# Tuning an antibody Fv against a MutT/nudix family protein

The surface this antibody covers is a stretch of β-strands flanked by helices, where aromatic and aliphatic side chains lie among charged ones. It belongs to a MutT/nudix family protein from the Terrabacteria group. Nothing here has been measured: every structure and outcome is a prediction.

Target sequence: MIKCVCLVEEKDNKLLLVQVRHRNKYYFPGGKIDESESYVVALQRELKEELQLDLTTHELEFIGTVVGEAYPQHDTLTELNGYRTTRFIDWSQIHTDNEITDIQWFDIEDTTYIAPAVITWIDNFLKEE

Starting Fv: VH: QVQLVQSGAEVKKPGASVKVSCKAFGYSFTDHSIHWVRQAPGQGLEWVGWIEPYYGKAKYAQKFQGRVTMTRDTSISTAYMELSRLRSDDTAVYYCARFFPPAYEGSEDVWGQGTMVTVSS VL: DIQMTQSPSSVSASVGDRVTIACRASQDIVDYLNWYQQRPGKAPQLLIYAADNLASGVPSRFSGSGSGTDFTLTINSLQPEDFATYYCQQILSFRYTFGGGTKLEIK

Structure prediction before any mutation:
Amino acid sequence: MIKCVCLVEEKDNKLLLVQVRHRNKYYFPGGKIDESESYVVALQRELKEELQLDLTTHELEFIGTVVGEAYPQHDTLTELNGYRTTRFIDWSQIHTDNEITDIQWFDIEDTTYIAPAVITWIDNFLKEE
Amino acid sequence: QVQLVQSGAEVKKPGASVKVSCKAFGYSFTDHSIHWVRQAPGQGLEWVGWIEPYYGKAKYAQKFQGRVTMTRDTSISTAYMELSRLRSDDTAVYYCARFFPPAYEGSEDVWGQGTMVTVSS
Amino acid sequence: DIQMTQSPSSVSASVGDRVTIACRASQDIVDYLNWYQQRPGKAPQLLIYAADNLASGVPSRFSGSGSGTDFTLTINSLQPEDFATYYCQQILSFRYTFGGGTKLEIK
């Protein structure tokens, strides 16, 4: 089990996702939780490290949790703890680096390049039954 | 403090519908899902469904698909559960609850006081 | 959906006894299991989360153990206020399910 925090940016049935190390599937910005930190503090740290976003913890609002298949690992589950932000972010100003190799908006109806746990998130929180 | 307050007891005839309300106090209503759980007299707990109040998306136990609708009104921090085509075996106390995700905040769930729904002819 | 099976359905015990209650999941739920205590006429209360973590304010005589499919709630040195019904609940799947309950009665 891999326990993670993530930022969920949703607009007009699209999700803001990142590519790590040129992998085929995209997932939410975020990362693993360090042993001694709260979930919201972990997300604050990951966003600063990965995307140079300086968000305060009160600008991060918890949405919910899903458990889905980890990527790119096999036979491993991941727990995604998703947050939204009250801060406006101009994603055109965010630069990629060695780790984050692309940033794009993805239509929730086309899951071809969307990681499995993100698909679980879409099914639980964004799709109609 | 943090609390969920439900509407009062209901007596209904078979074939009718019932709508139970659950008003949240003391926390940001849209930050946590609201679950509905029922308990027939002398029986165990049975999960009915949940609603995520920010997006308004609901999910239901398979047993209740087609008979239950969960909605919310974020302006008054209130969740609703409506159960239609009632029958005598729907007689139960209906609870709303805010369950905590693993390792988020404290370790305390919040339950409403329960709403008795009696279905009798 | 994931079925949760509790055993026994009831147990009779005396104050000071050690009691164990079992819960089995129909598939691997890792540690996504909660235990609830329900006193007569009251709403349930969270007792243990994530298989083995005590909820806020729960006495240390309660403990949880297990992972995967087999879980146990243990009460050491039973007290009068512990006579209640106990439920396990899986939260791995979004369609949460409860066990059938175990009623703990005074002998």

Binder residues are marked VH or VL, and the others belong to the target. Numbering runs sequentially along each chain, without an antibody scheme. Each variant is made from, and compared with, the best design so far, called the parent.

## VH Ala58→Asn

Q: Would VH Ala58→Asn be a step backward for this binder?

A: Yes, predicted binding worsens. This CDR-H2 alanine makes no steady contact with the target, and the asparagine variant cannot be placed reliably, so the contacts leave the loss unexplained.

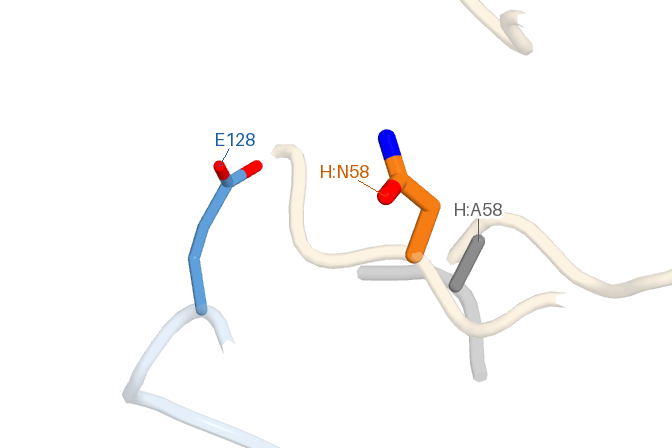
VH Ala58→Asn with target Glu128, showing the old side chain in gray, the new one in orange and the target in blue. In every panel, a dashed line is a polar contact in that particular model; the text goes by what most predictions agree on, which may be fewer bonds.

## VH Tyr54→Ala

Q: Is predicted binding enhanced by VH Tyr54→Ala?

A: No, it is diminished. The CDR-H2 tyrosine rests against target Arg84, whereas alanine yields no dependable model of the complex. A methyl group probably cannot replace the broad face that a ring offers arginine.

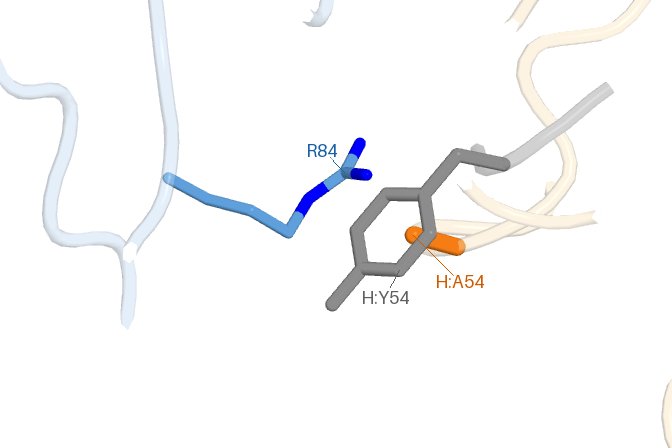
VH Tyr54→Ala with target Arg84.

## VH Trp50→Asp

Q: Before I order VH Trp50→Asp, is it expected to hurt binding?

A: Yes, predicted binding suffers. This CDR-H2 tryptophan lies against target Phe125, and with aspartate the binder's placement becomes uncertain. A small, charged group is likely a poor partner for that hydrophobic ring.

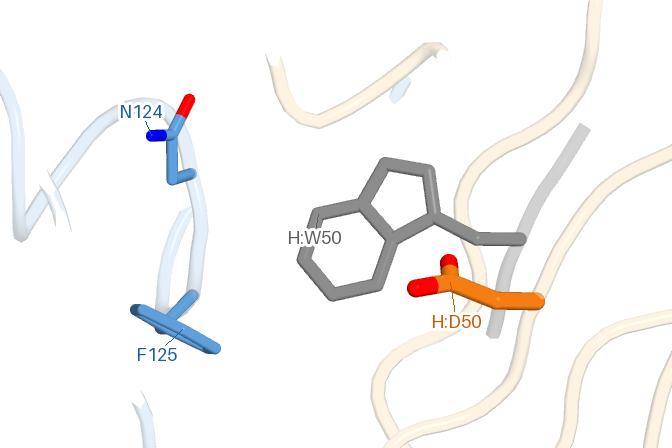
VH Trp50→Asp with target Asn124 and Phe125.

## VL Phe94→Leu

Q: How does modelled binding shift, if at all, with VL Phe94→Leu?

A: It shifts upward, and this variant becomes the parent. The CDR-L3 phenylalanine touches target Asn124; leucine also reaches Phe125, which VH Tyr55 stops contacting. The smaller, branched side chain may fit this helix more comfortably.

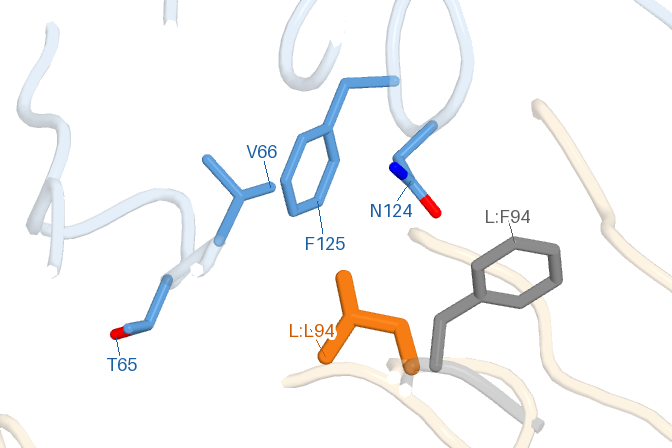
VL Phe94→Leu with target Thr65, Val66, Asn124 and Phe125.

## VL Tyr32→Val

Q: Is predicted binding diminished by VL Tyr32→Val?

A: Yes, greatly. The CDR-L1 tyrosine contacts target Met1, Val67 and Glu79, and hydrogen-bonds to that glutamate. The valine variant has no trustworthy pose, plausibly because it lacks both the reach and the hydroxyl.

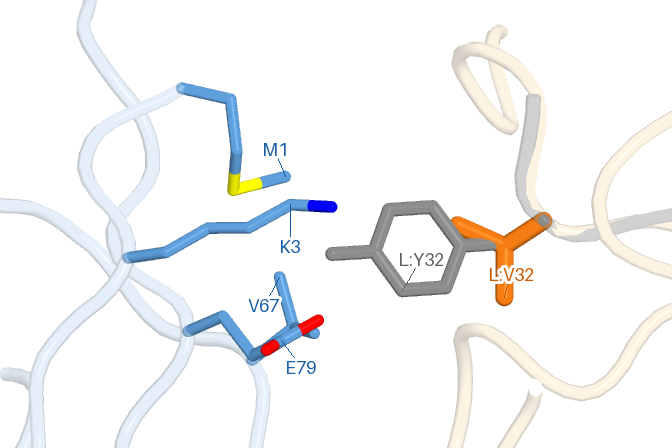
VL Tyr32→Val, laid onto the parent's pose, with target Met1, Lys3, Val67 and Glu79.

## VH Pro101→Asn and VH Tyr104→Val

Q: Would VH Pro101→Asn together with VH Tyr104→Val be a step backward?

A: No, it is a large predicted step forward, and both CDR-H3 mutations are kept. VH Asn101 contacts target Phe62, as proline does. VH Val104 also meets Phe62, whereas the parent's tyrosine has no steady contact.

The pose shifts too. VH Tyr54 gains target Ile63, VH Tyr55 regains Phe125, and VH Lys57 trades a salt bridge with Glu128 for a hydrogen bond to the Lys127 backbone. VH Asp31 loses its salt bridge with Arg84, and VH Trp50 leaves Phe125. The altered loop may seat the whole Fv better, but neither mutation can be credited alone.

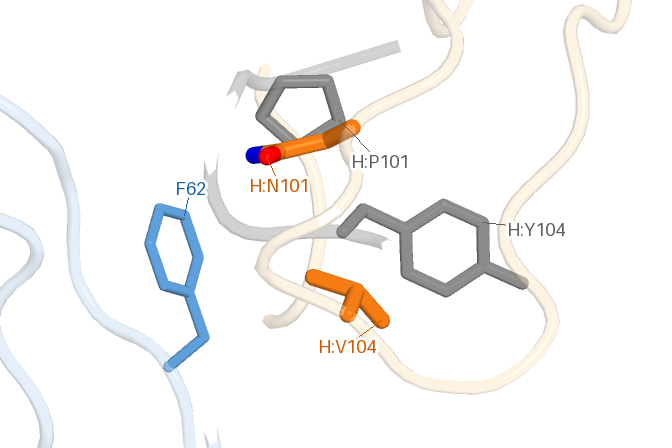
VH Pro101→Asn and VH Tyr104→Val with target Phe62, the old binder laid onto the new pose.

## VL Tyr32→Asn

Q: Is computed binding enhanced by VL Tyr32→Asn?

A: No, it is sharply diminished. Tyrosine lies against target Met1 and Glu79 and hydrogen-bonds to the latter; asparagine only grazes them, and the pose moves. Polarity without reach appears insufficient here.

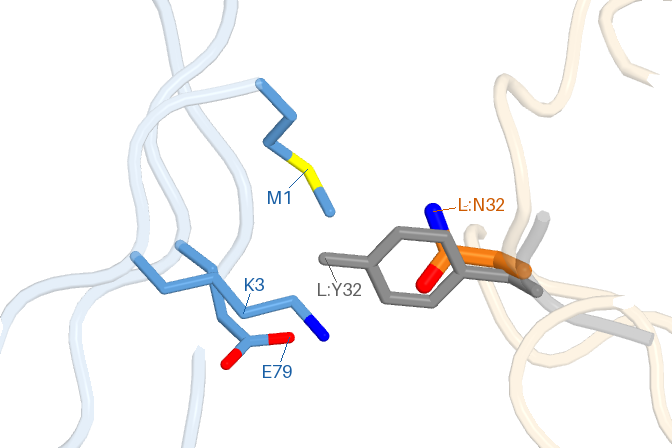
VL Tyr32→Asn with target Met1, Lys3 and Glu79.

## VL Leu92→Phe

Q: Before VL Leu92→Phe goes on the order sheet, is it predicted to hurt binding?

A: No, it is essentially neutral, and the parent stays. The CDR-L3 leucine brushes target Met1 and Val67, while phenylalanine settles against Leu77. That hydrophobic contact brings no evident net benefit.

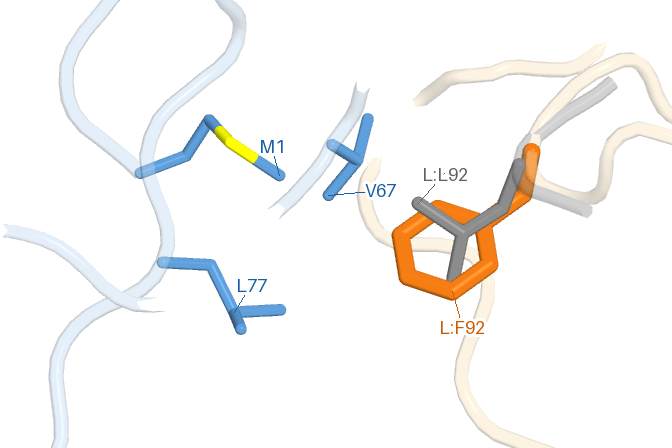
VL Leu92→Phe with target Met1, Val67 and Leu77.

## VH Tyr54→Asn

Q: Which way, if any, does predicted binding shift with VH Tyr54→Asn?

A: It shifts far downward. The tyrosine now lies against both target Ile63 and Arg84, and the asparagine variant finds no convincing placement. Together with the alanine result, this suggests a need for a large packing surface.

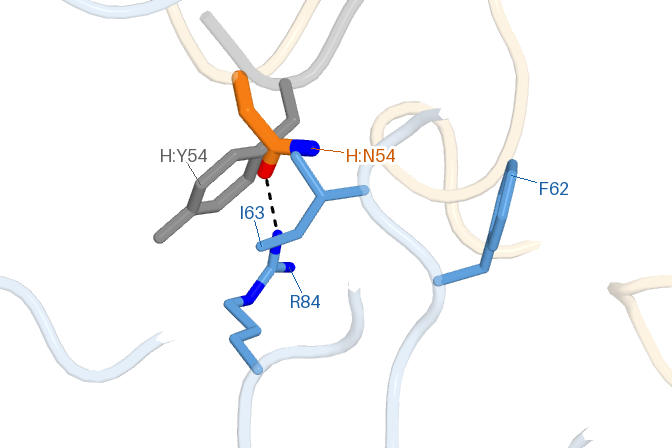
VH Tyr54→Asn with target Phe62, Ile63 and Arg84.

## VH Asp31→Thr

Q: Is modelled binding diminished by VH Asp31→Thr?

A: No, it is enhanced, and threonine is carried forward. Either residue at this CDR-H1 position only skims target Phe62, but elsewhere VH Tyr55 gains packing and a hydrogen bond with Glu10. The aspartate sits near target Glu61 in the starting design, so relief of charge repulsion is possible, although the local contacts do not establish it.

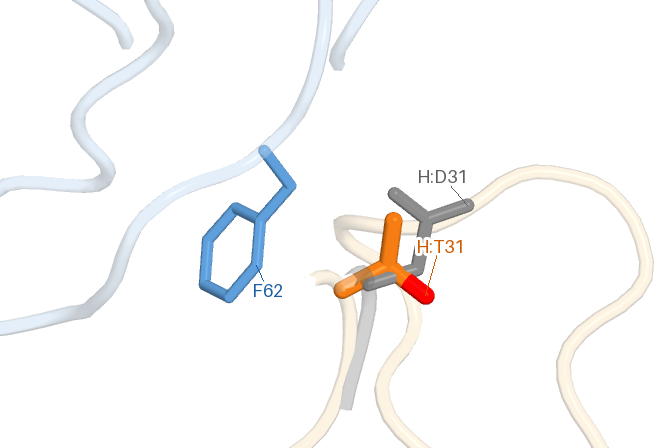
VH Asp31→Thr with target Phe62.

## VH Glu52→Asn

Q: Would VH Glu52→Asn set this binder back?

A: No, predicted binding improves, making this the new parent. Asparagine keeps the CDR-H2 glutamate's contact with target Phe125 and adds a hydrogen bond to the Ile63 backbone. VH Tyr55 also gains one to Trp121. An amide can donate hydrogen bonds where a carboxylate cannot, which may suit this strand.

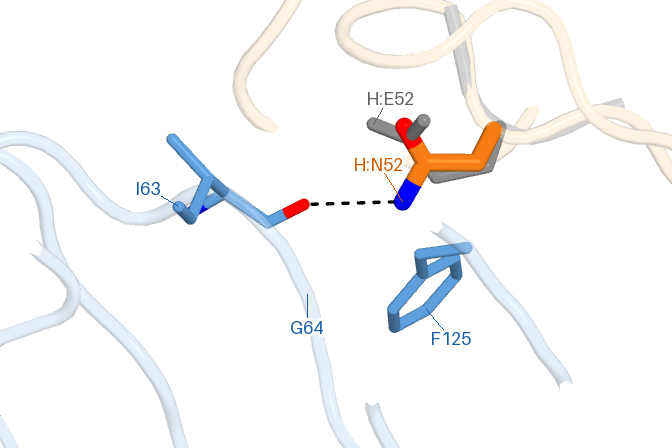
VH Glu52→Asn with target Ile63, Gly64 and Phe125.

## VH Tyr55→Val and VL Tyr32→His

Q: Is predicted binding enhanced by combining VH Tyr55→Val with VL Tyr32→His?

A: No, it is diminished. VH Tyr55 contacts target Glu10, Ile63, Trp121, Phe125 and Leu126, hydrogen-bonding to Glu10 and Trp121; valine retains only Phe125. VL His32 keeps the Met1 contact and the hydrogen bond to Glu79, but no longer packs against that glutamate.

Meanwhile, VL Val30 gains contact with target Met1 and VL Asp31 forms a salt bridge with Lys3. Losing the VH tyrosine's network looks the likelier cause, but neither mutation is tested alone.

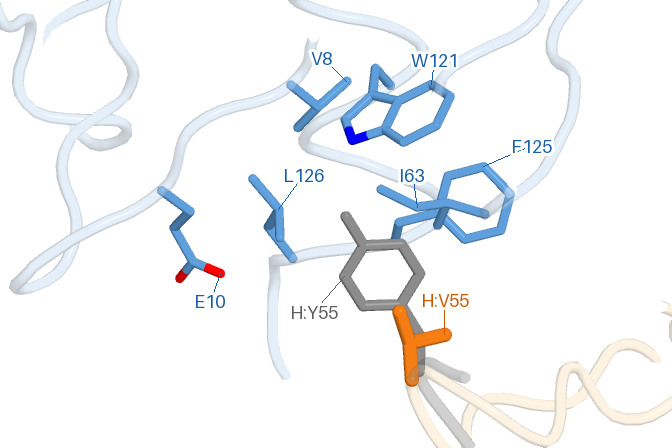
VH Tyr55→Val with target Val8, Glu10, Ile63, Trp121, Phe125 and Leu126.

## VH Glu105→Leu

Q: If I order VH Glu105→Leu, should I expect binding to suffer?

A: No, the prediction is essentially neutral, so the parent is retained. Leucine keeps this CDR-H3 glutamate's contact with target Val40 but gives up its hydrogen bond to Ser38. A more hydrophobic contact may offset that loss.

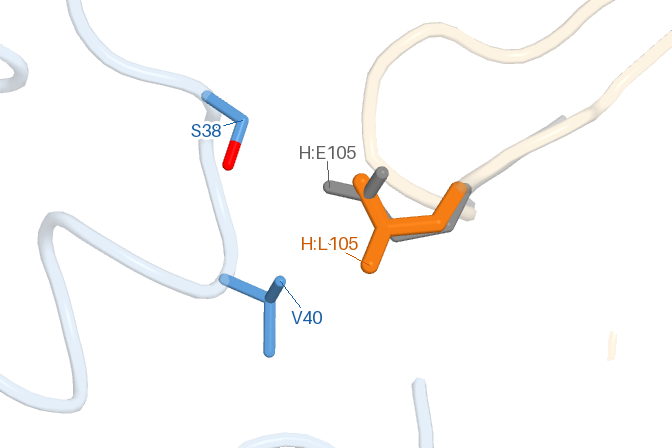
VH Glu105→Leu with target Ser38 and Val40.

## VH Ala103→Trp

Q: Is computed binding diminished by VH Ala103→Trp?

A: Yes, severely. This CDR-H3 alanine nestles among target Tyr39, Phe62 and Asn81, its backbone hydrogen-bonded to Tyr83. Tryptophan keeps only Tyr39. VH Pro102 also loses Tyr39 and VH Tyr55 loses Glu10, although VL Tyr32 gains Val67. The indole is probably too bulky for the space.

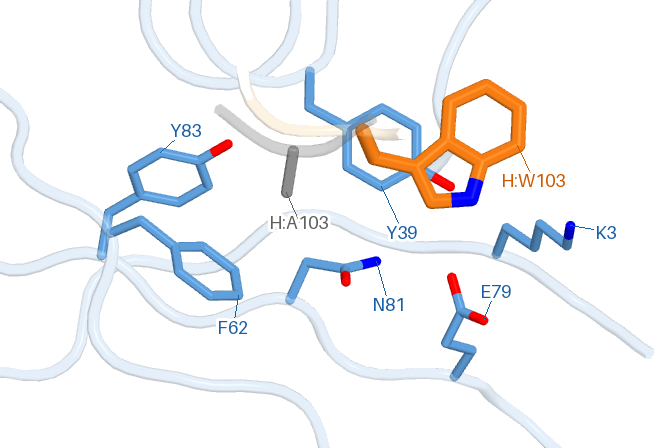
VH Ala103→Trp with target Lys3, Tyr39, Phe62, Glu79, Asn81 and Tyr83.

## What this target wants

The best design overall carries VH Asp31→Thr, Glu52→Asn, Pro101→Asn and Tyr104→Val, plus VL Phe94→Leu. It is predicted to bind far better than the start, with a confidently modelled interface.

Final Fv: VH: QVQLVQSGAEVKKPGASVKVSCKAFGYSFTTHSIHWVRQAPGQGLEWVGWINPYYGKAKYAQKFQGRVTMTRDTSISTAYMELSRLRSDDTAVYYCARFFNPAVEGSEDVWGQGTMVTVSS VL: DIQMTQSPSSVSASVGDRVTIACRASQDIVDYLNWYQQRPGKAPQLLIYAADNLASGVPSRFSGSGSGTDFTLTINSLQPEDFATYYCQQILSLRYTFGGGTKLEIK

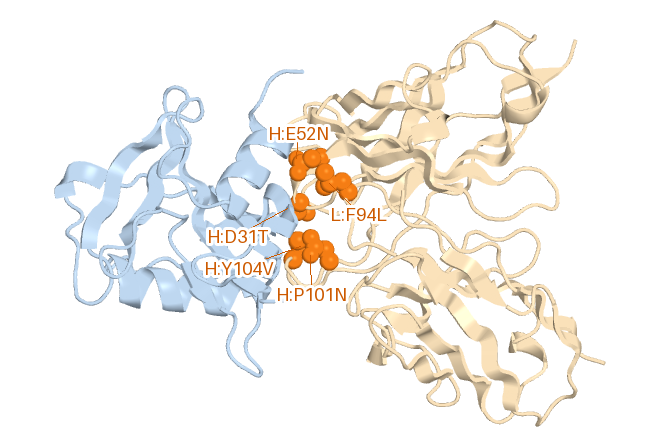
The final complex, with the target in pale blue, the binder in pale orange and the changed side chains as orange spheres.

The predictions favor large aromatics in CDR-H2: VH Trp50 against target Phe125, VH Tyr54 against Ile63 and Arg84, and probably VH Tyr55 reaching Glu10 and Trp121. VL Tyr32 supplies both a ring for target Met1 and a hydroxyl for Glu79.

Elsewhere they favor compact, uncharged side chains: VH Asn52 at the Ile63 backbone, VH Thr31, VL Leu94 beside Asn124, and VH Ala103 near Phe62, accompanied by the VH Asn101 and Val104 pair. VL position 92 and VH position 105 tolerate the hydrophobic replacements tried. The predictions argue against shrinking the aromatic anchors or putting bulk at VH position 103.